# Side-chain replacements in a minibinder against a Bacillota PBP superfamily domain protein

Target sequence: MENKSLTPQEVAEILKISKCTVYELIKRKDLNGYRVGNKVRVDMLDVEEYKNKSKSIKTKKSGNPEQAQPERAAAAELDSNRDDRRESFTICGQDSLLDILCRHLGRHPRGVPALRSYESSYNALYSLYRGDANVAAAHIWDGKTGDYNIPYVERMLPGIPSVIIRLAARMQGIYVLKGNPRKISGFEDLGRKNISIINREPGSGSRILLDEYLKKLGISISKIKGYENESNSPMGLTSAIAKGHADMAVGLELPFLKIRQIDFIPAHKEYYDVVIKKAHIDQPIYQAILDIMKSEDFKMEMHGINGYDLTDCGKIIAET

Starting binder, 64 residues: SEEEELRREIRRVIREIERLFEKHGLDIEDARRIIRELRENSPSPRQTLRRLKHFRSQLRYGDD

Computed backbone of the complex, before any changes:
Amino acid sequence: MENKSLTPQEVAEILKISKCTVYELIKRKDLNGYRVGNKVRVDMLDVEEYKNKSKSIKTKKSGNPEQAQPERAAAAELDSNRDDRRESFTICGQDSLLDILCRHLGRHPRGVPALRSYESSYNALYSLYRGDANVAAAHIWDGKTGDYNIPYVERMLPGIPSVIIRLAARMQGIYVLKGNPRKISGFEDLGRKNISIINREPGSGSRILLDEYLKKLGISISKIKGYENESNSPMGLTSAIAKGHADMAVGLELPFLKIRQIDFIPAHKEYYDVVIKKAHIDQPIYQAILDIMKSEDFKMEMHGINGYDLTDCGKIIAET
Amino acid sequence: SEEEELRREIRRVIREIERLFEKHGLDIEDARRIIRELRENSPSPRQTLRRLKHFRSQLRYGDD
């Protein structure tokens, strides 16, 4: 009965997270929000669904800090320092497969409750660098080397040795109108004068891929109709194509997004990797993550979700 | 019951997916067809729910 309309601050208090994180969840549409005038609101039922999604992070609270209250005056400094530094284990990235990873981590004998932060690849790597995240996921293609992720990890985490671990491979490509009336075949068509596009937001893997191909092919952005048009979701890209607002868009192949108005042209295999600081790799929590990524249970669950190639899941691709 | 709660959650996620299609001006019959295929190919209601939630996330975020 309590379908109360909540402010983002009230949601933050209920979920025990920052208000900034609430806005990120709403922006990523993992938490349903709506507007009343210019103010954002969230229904209590949607908060409860989010809590159920995050249920695995609460399995570790059965520890009993309350029993230590008579001793707390003497031990509070040690507990406070240790608890502040270790209570929050954060996995940062946009792919919902990371939710599956978090759920398995919460059940693992050496695991802890983990929080999800839904950020793009650049922001995820920066969060790892700052120590705001323990694990970051990324899918940033470097057109110069042809490598995914490695060159960006090296540049964005200076002085911090890191381990890069393959989670999945996915297919990037081009959304076009059904029947492909413009006869688009690949990234080379970005240079055609009468072809309009719509982009994902800056910092997304699809946008980085497009911009790297433009540089590689020598195509000037000033010649591209619609380059400044953006959407922060695949739904927005496919809608623009379906409505005739754009002729092409670069995005992920979404096996369930088989809209009759849209065709998909496969163009570029993408690698989605997790990044961990090398100094942390031997800690039990991080070893649990490696165990999970190699486990049959995790792979079986991920295989039930179409669109992912798991051949190298759990493989260490590089160390920086 | 657990089965009754799963059915309720499944319906809720389906309605959210259909609303996403409507809000973007996309044909809701495509949403219904995709959902039907997903349900028919799922070995259990729990797997149905997990796959529906994943589909919803793909529509919203695109894994970028």

The site on this PBP superfamily domain protein included a hydrophobic patch (Met235, Leu254, Phe256, Leu257, Ile259) bordered by Lys258 and Arg260. All three binder helices touched that patch. The third also reached the target's Glu301 to Tyr308 stretch, and the binder's acidic tail lay near target His139 and Arg170.

The structures and binding effects below are plausible, but all were computed rather than measured.

## Trial 1

Histidine in place of Leu59 was predicted to weaken binding. This third-helix leucine had rested against target Met235 and Leu257, with a backbone hydrogen bond to Met235. Histidine kept both neighbours and reached Pro234, but the bond disappeared. A polar ring probably suited this greasy spot less well, and leucine stayed.

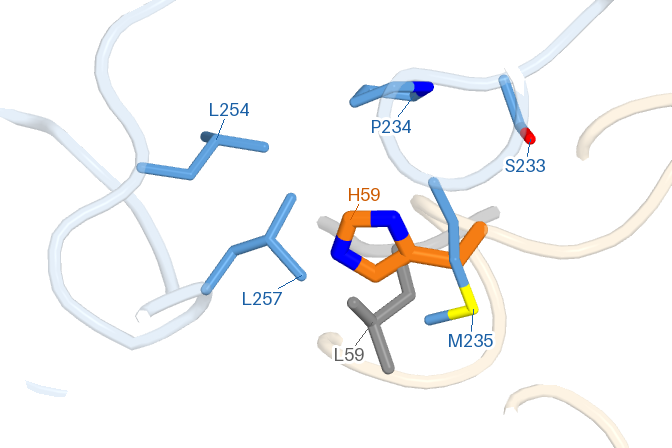
Histidine (orange) in place of Leu59 (gray), with target residues including Pro234, Met235 and Leu257 in blue. These views use one predicted model apiece and draw its polar contacts as dashes; the text follows the consensus of the predictions, so the two can differ.

## Trial 2

For predicted binding, glutamate in place of Asp27 was neutral. The aspartate, in the loop after the first helix, had formed a salt bridge with target Arg260, whereas glutamate only grazed Gln261. That bridge seemed dispensable, but the replacement offered no advantage and was dropped.

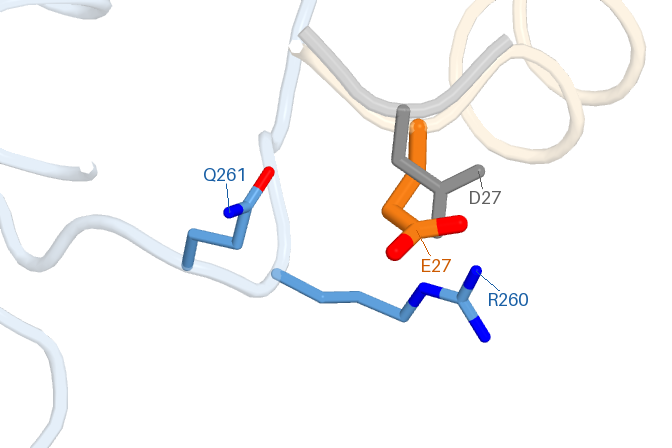
Glutamate in place of Asp27, with target Arg260 and Gln261.

## Trial 3

Tyrosine in place of Arg60 appeared to have little effect on modelled binding. At this third-helix position, either side chain merely brushed target Asn232, Ser233 and Pro234, probably too lightly for its chemistry to matter. Arginine stayed.

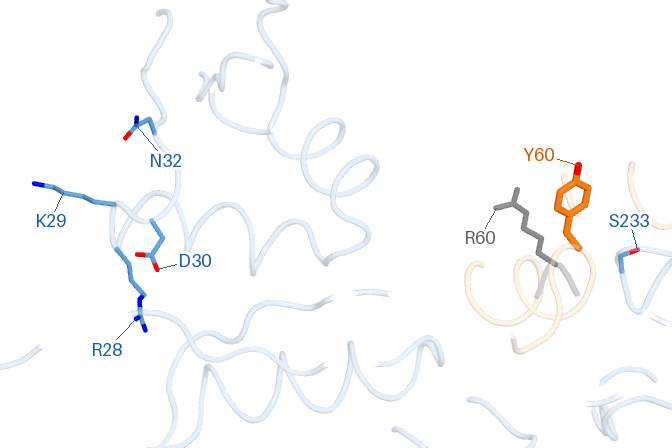
Tyrosine in place of Arg60, with target residues including Asn32 and Ser233.

## Trial 4

With lysines in place of Glu9 and Arg50, the binder's predicted hold was neither tighter nor looser. Position 9, in the first helix, had no lasting target contact either way. In the third helix, Lys50 lost arginine's salt bridge to target Glu301 and sat near the like charges of Arg103 and Arg107. Those contacts looked unfavorable and did not explain the tie. Neither lysine was kept.

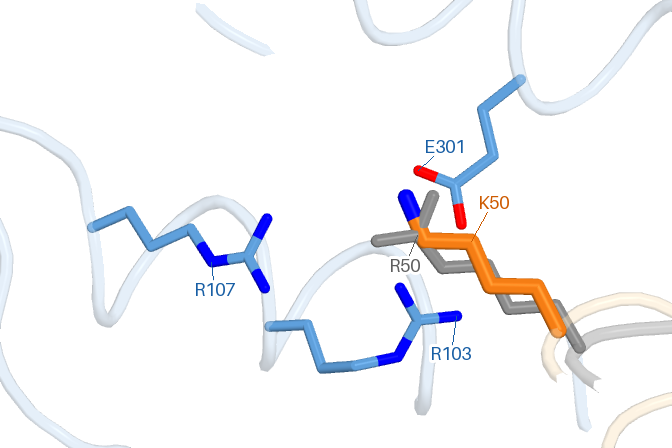
Lysine in place of Arg50, with target Arg103, Arg107 and Glu301.

## Trial 5

Phenylalanine in place of Leu26, together with tyrosine in place of Arg51, was computed to be a probable improvement. Leu26, in the first loop, had touched target Met235, Ser239 and Ile259. The larger ring kept those and added Thr238, Ala242 and Gln261. In the third helix, Tyr51 traded a hydrogen bond to the backbone of target Gly304 for one to that of Glu301, and lay against Ile305 as well as Gly304.

Both rings plausibly covered more target surface, though neither was tested alone. Both entered the best design so far.

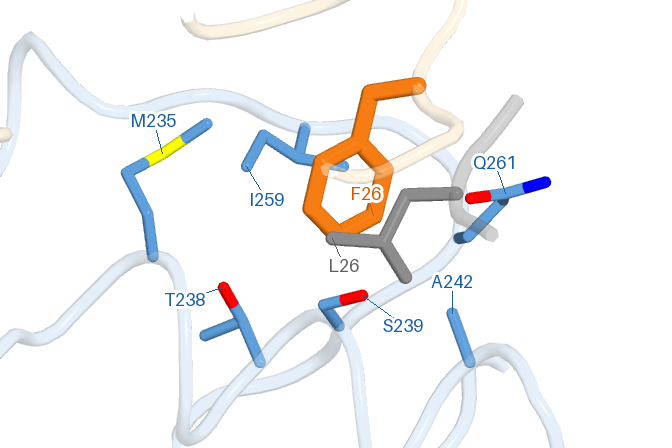
Phenylalanine in place of Leu26, with target Met235, Thr238, Ser239, Ala242, Ile259 and Gln261.

## Trial 6

The prediction for glutamate in place of Gln58 plus leucine in place of Arg60 was essentially unchanged binding. Glu58, in the third helix, kept target Leu254 and gained Phe256 and a salt bridge to Arg170, while Leu60 remained peripheral. However, the binder shifted, and its tail lost hydrogen bonds to target Arg170 and Gly205. Gains and losses may have cancelled, and the pair was dropped.

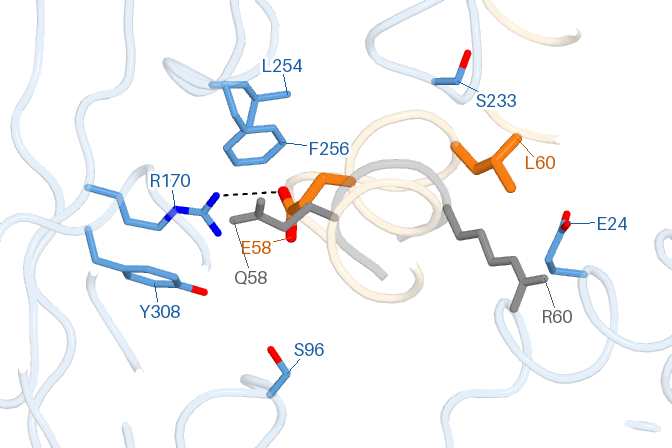
Glutamate in place of Gln58 and leucine in place of Arg60, with target residues including Arg170, Ser233, Leu254 and Phe256.

## Trial 7

Tyrosine in place of His54 left predicted binding about as it was. Either ring fitted between the third helix and target Ser96, Ile305 and Tyr308. The ring's hydrogen bond moved from Ser96 to Tyr308, while binder Ser57 picked up Ser96. This looked like an even exchange, and histidine stayed.

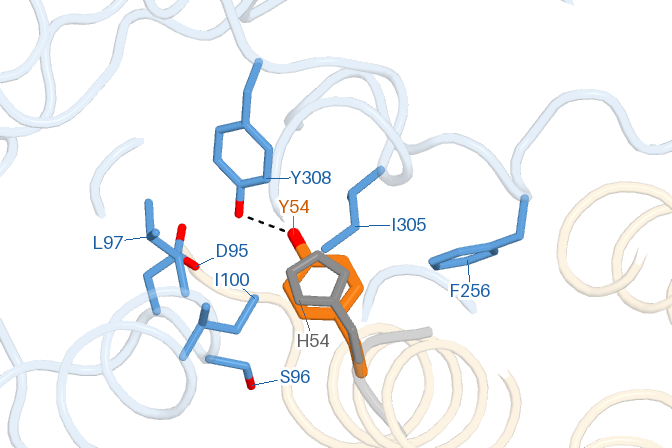
Tyrosine in place of His54, with target residues including Ser96, Ile305 and Tyr308.

## Trial 8

For modelled binding, tyrosine in place of Phe21 with phenylalanine in place of Gln58 was detrimental. In the first helix, Tyr21 kept target Met235 but exchanged Ile259 for Leu257. Phe58 reached beyond target Leu254 to Leu252, Phe256 and Tyr308.

Meanwhile, binder Asp30, Arg33 and Asp63 lost hydrogen bonds to target Arg260, Lys258 and Arg170, respectively. Those losses may have outweighed the extra packing, but neither replacement could be blamed individually. Both were discarded.

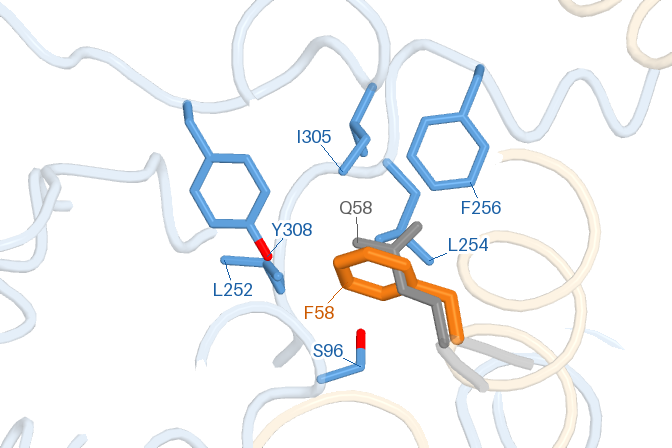
Phenylalanine in place of Gln58, with target residues including Leu252, Leu254, Phe256 and Tyr308.

## Trial 9

Valine in place of Arg56 appeared to make no real difference to predicted binding. Although it belonged to the third helix, this position made no consistent target contact with either side chain. Arginine stayed.

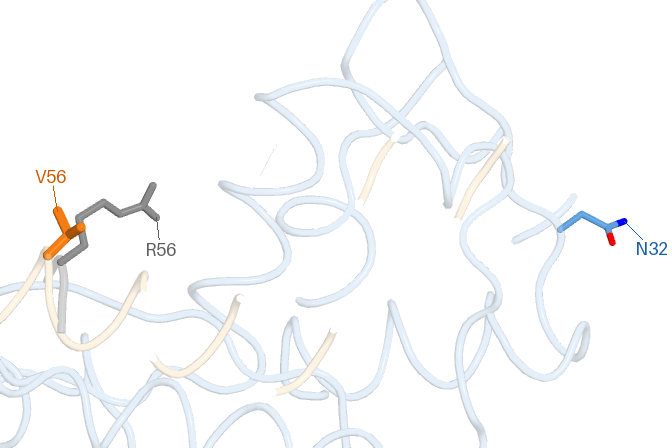
Valine in place of Arg56, with target Asn32.

## Trial 10

With glycine in place of Arg19 and arginine in place of Gln47, the computed grip was about the same. Position 19, in the first helix, remained off the interface. In the third helix, Arg47 still touched target Glu301 but lost glutamine's hydrogen bond, and no salt bridge formed despite the opposite charges. Neither replacement was kept.

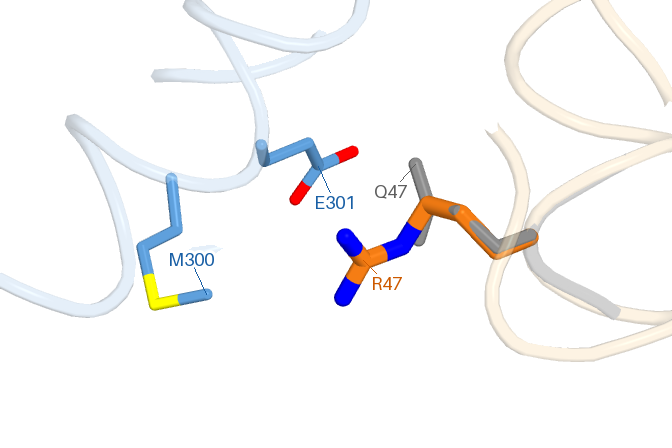
Arginine in place of Gln47, with target Met300 and Glu301.

## Trial 11

Leucine in place of Ile34 was a probable wash in the predictions. From the second helix, isoleucine had leaned on target Phe256, Leu257 and Lys258. Leucine lost Leu257 but offered much the same hydrocarbon surface, which may explain the tie. It was not carried forward.

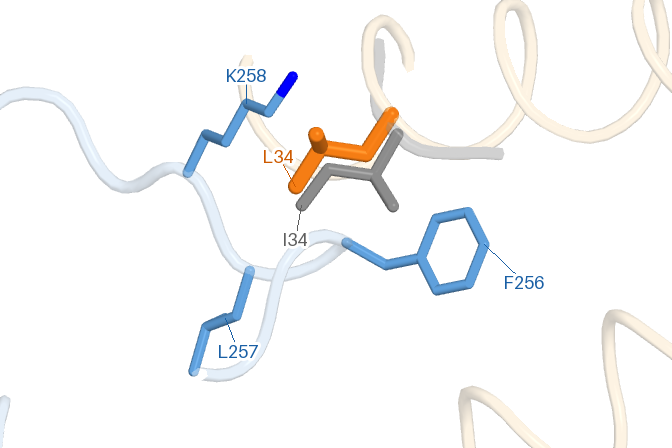
Leucine in place of Ile34, with target Phe256, Leu257 and Lys258.

## Trial 12

For serine in place of Ile34, the prediction was enhanced binding. Serine gave up some packing but hydrogen-bonded to the backbone of target Phe256 and Lys258. Nearby, binder Asp27, Asp30 and Arg33 settled against target Arg260, Ile259 and Lys258, respectively, although Arg33 lost its hydrogen bond.

This target loop apparently offered backbone groups that neither an isoleucine nor a leucine side chain could satisfy, and a smaller residue may also have let the helix sit closer. Ser34 joined Phe26 and Tyr51 in the best design so far.

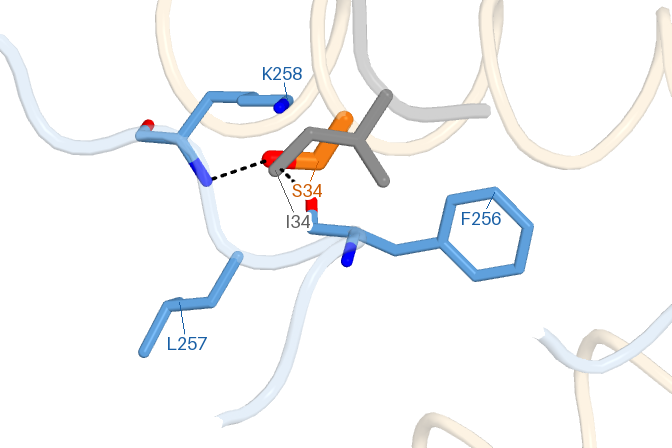
Serine in place of Ile34, with target Phe256, Leu257 and Lys258.

## Trial 13

Arginine in place of Glu29 left expected binding roughly where it was. The second-helix glutamate had only skimmed target Arg260. Arginine put a like charge beside it, and binder Asp27 lost its salt bridge there. As in trial 2, losing that bridge seemed to cost little. Glutamate stayed.

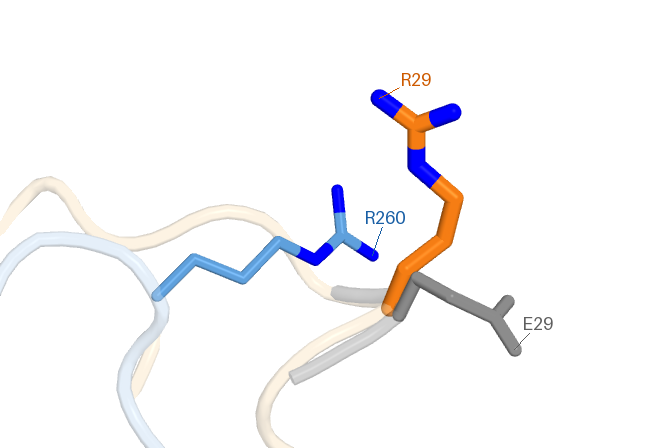
Arginine in place of Glu29, with target Arg260.

## Trial 14

For computed binding, glycine in place of Asp63 with asparagine in place of Asp64 was neutral. In the tail, Gly63 gave up hydrogen bonds to target Ser96 but removed a negative charge beside Asp95. Asn64 kept hydrogen bonds to target His139, Gln172, Gly205 and Ser206, shedding both a salt bridge with Arg200 and a like-charge approach to Glu270. Lost attraction may have balanced relieved repulsion. Both aspartates stayed.

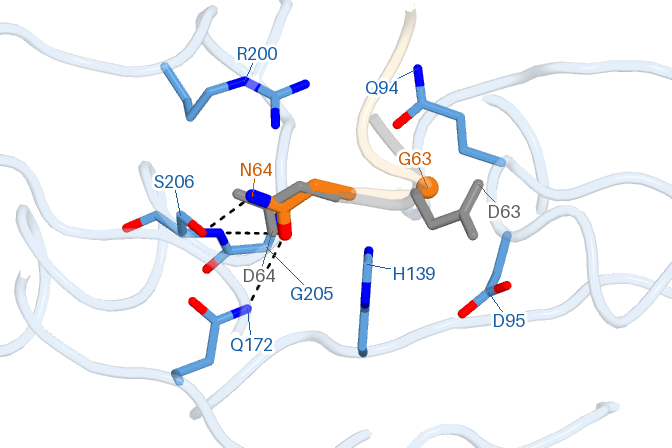
Glycine in place of Asp63 and asparagine in place of Asp64, with target residues including Asp95, His139, Gln172, Arg200 and Ser206.

## Trial 15

Tyrosine in place of Gly62 appeared to impair predicted binding. This tail glycine had made only glancing contact with target Arg200 and Pro234. Tyrosine lay against Pro234, Leu252 and Leu254 and hydrogen-bonded to Arg200 and Asn306.

The binder also moved, gaining contacts at target Met300 and Glu301. Its Asp27 and Asp30 no longer pressed against target Arg260, and its Asn41 lost a hydrogen bond to Gly304. The ring's bulk, or the loss of glycine's flexibility, may have forced a poorer overall fit. Glycine stayed.

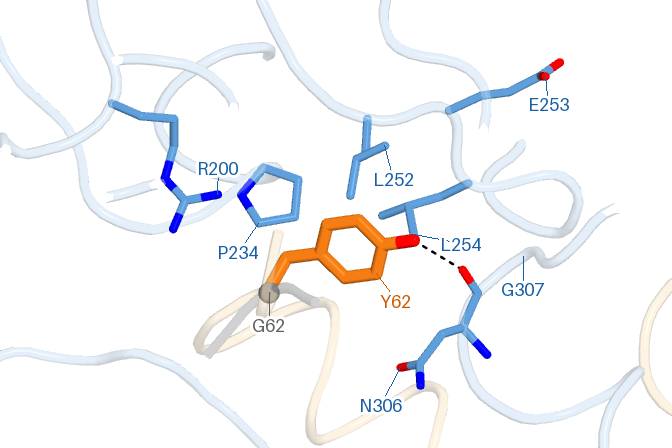
Tyrosine in place of Gly62, with target residues including Arg200, Pro234, Leu252, Leu254 and Asn306.

## What this target wants from a binder

The overall best design carried phenylalanine in place of Leu26, serine in place of Ile34 and tyrosine in place of Arg51. It was predicted to bind far better than the starting design, with a confidently modelled interface.

Final sequence: SEEEELRREIRRVIREIERLFEKHGFDIEDARRSIRELRENSPSPRQTLRYLKHFRSQLRYGDD

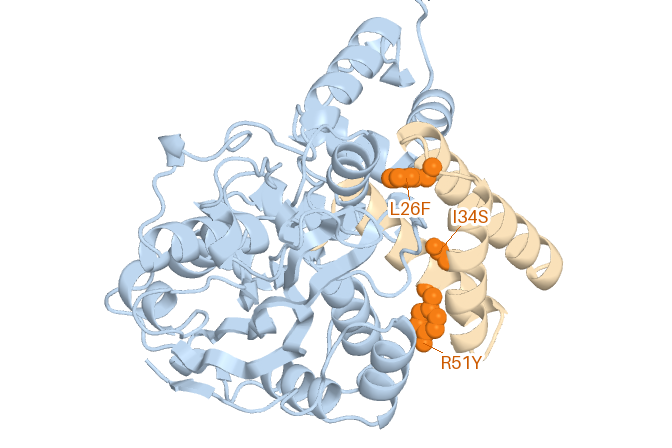
The whole final complex, with the target pale blue, the binder pale orange and side chains that differ from the start as orange spheres.

The predictions favored hydrophobic cover for target Met235, Phe256 and Leu257, supplied by binder Phe21, Phe26, Leu38, Phe55 and Leu59. They favored aromatics at binder positions 26 and 51, tested only as a pair, and a small hydrogen-bonding residue at 34, facing the backbone of the target's Phe256 to Lys258 loop. Binder Asp30 paired with target Arg260, position 54 accepted histidine or tyrosine, and the tail kept many hydrogen bonds with or without its acidic side chains.

Changing peripheral charges brought no predicted gain. The replacements to avoid were histidine at 59, tyrosine at 62, and tyrosine at 21 combined with phenylalanine at 58. In the last two cases, extra local packing came with lost contacts elsewhere, so a larger side chain is best judged across the whole interface.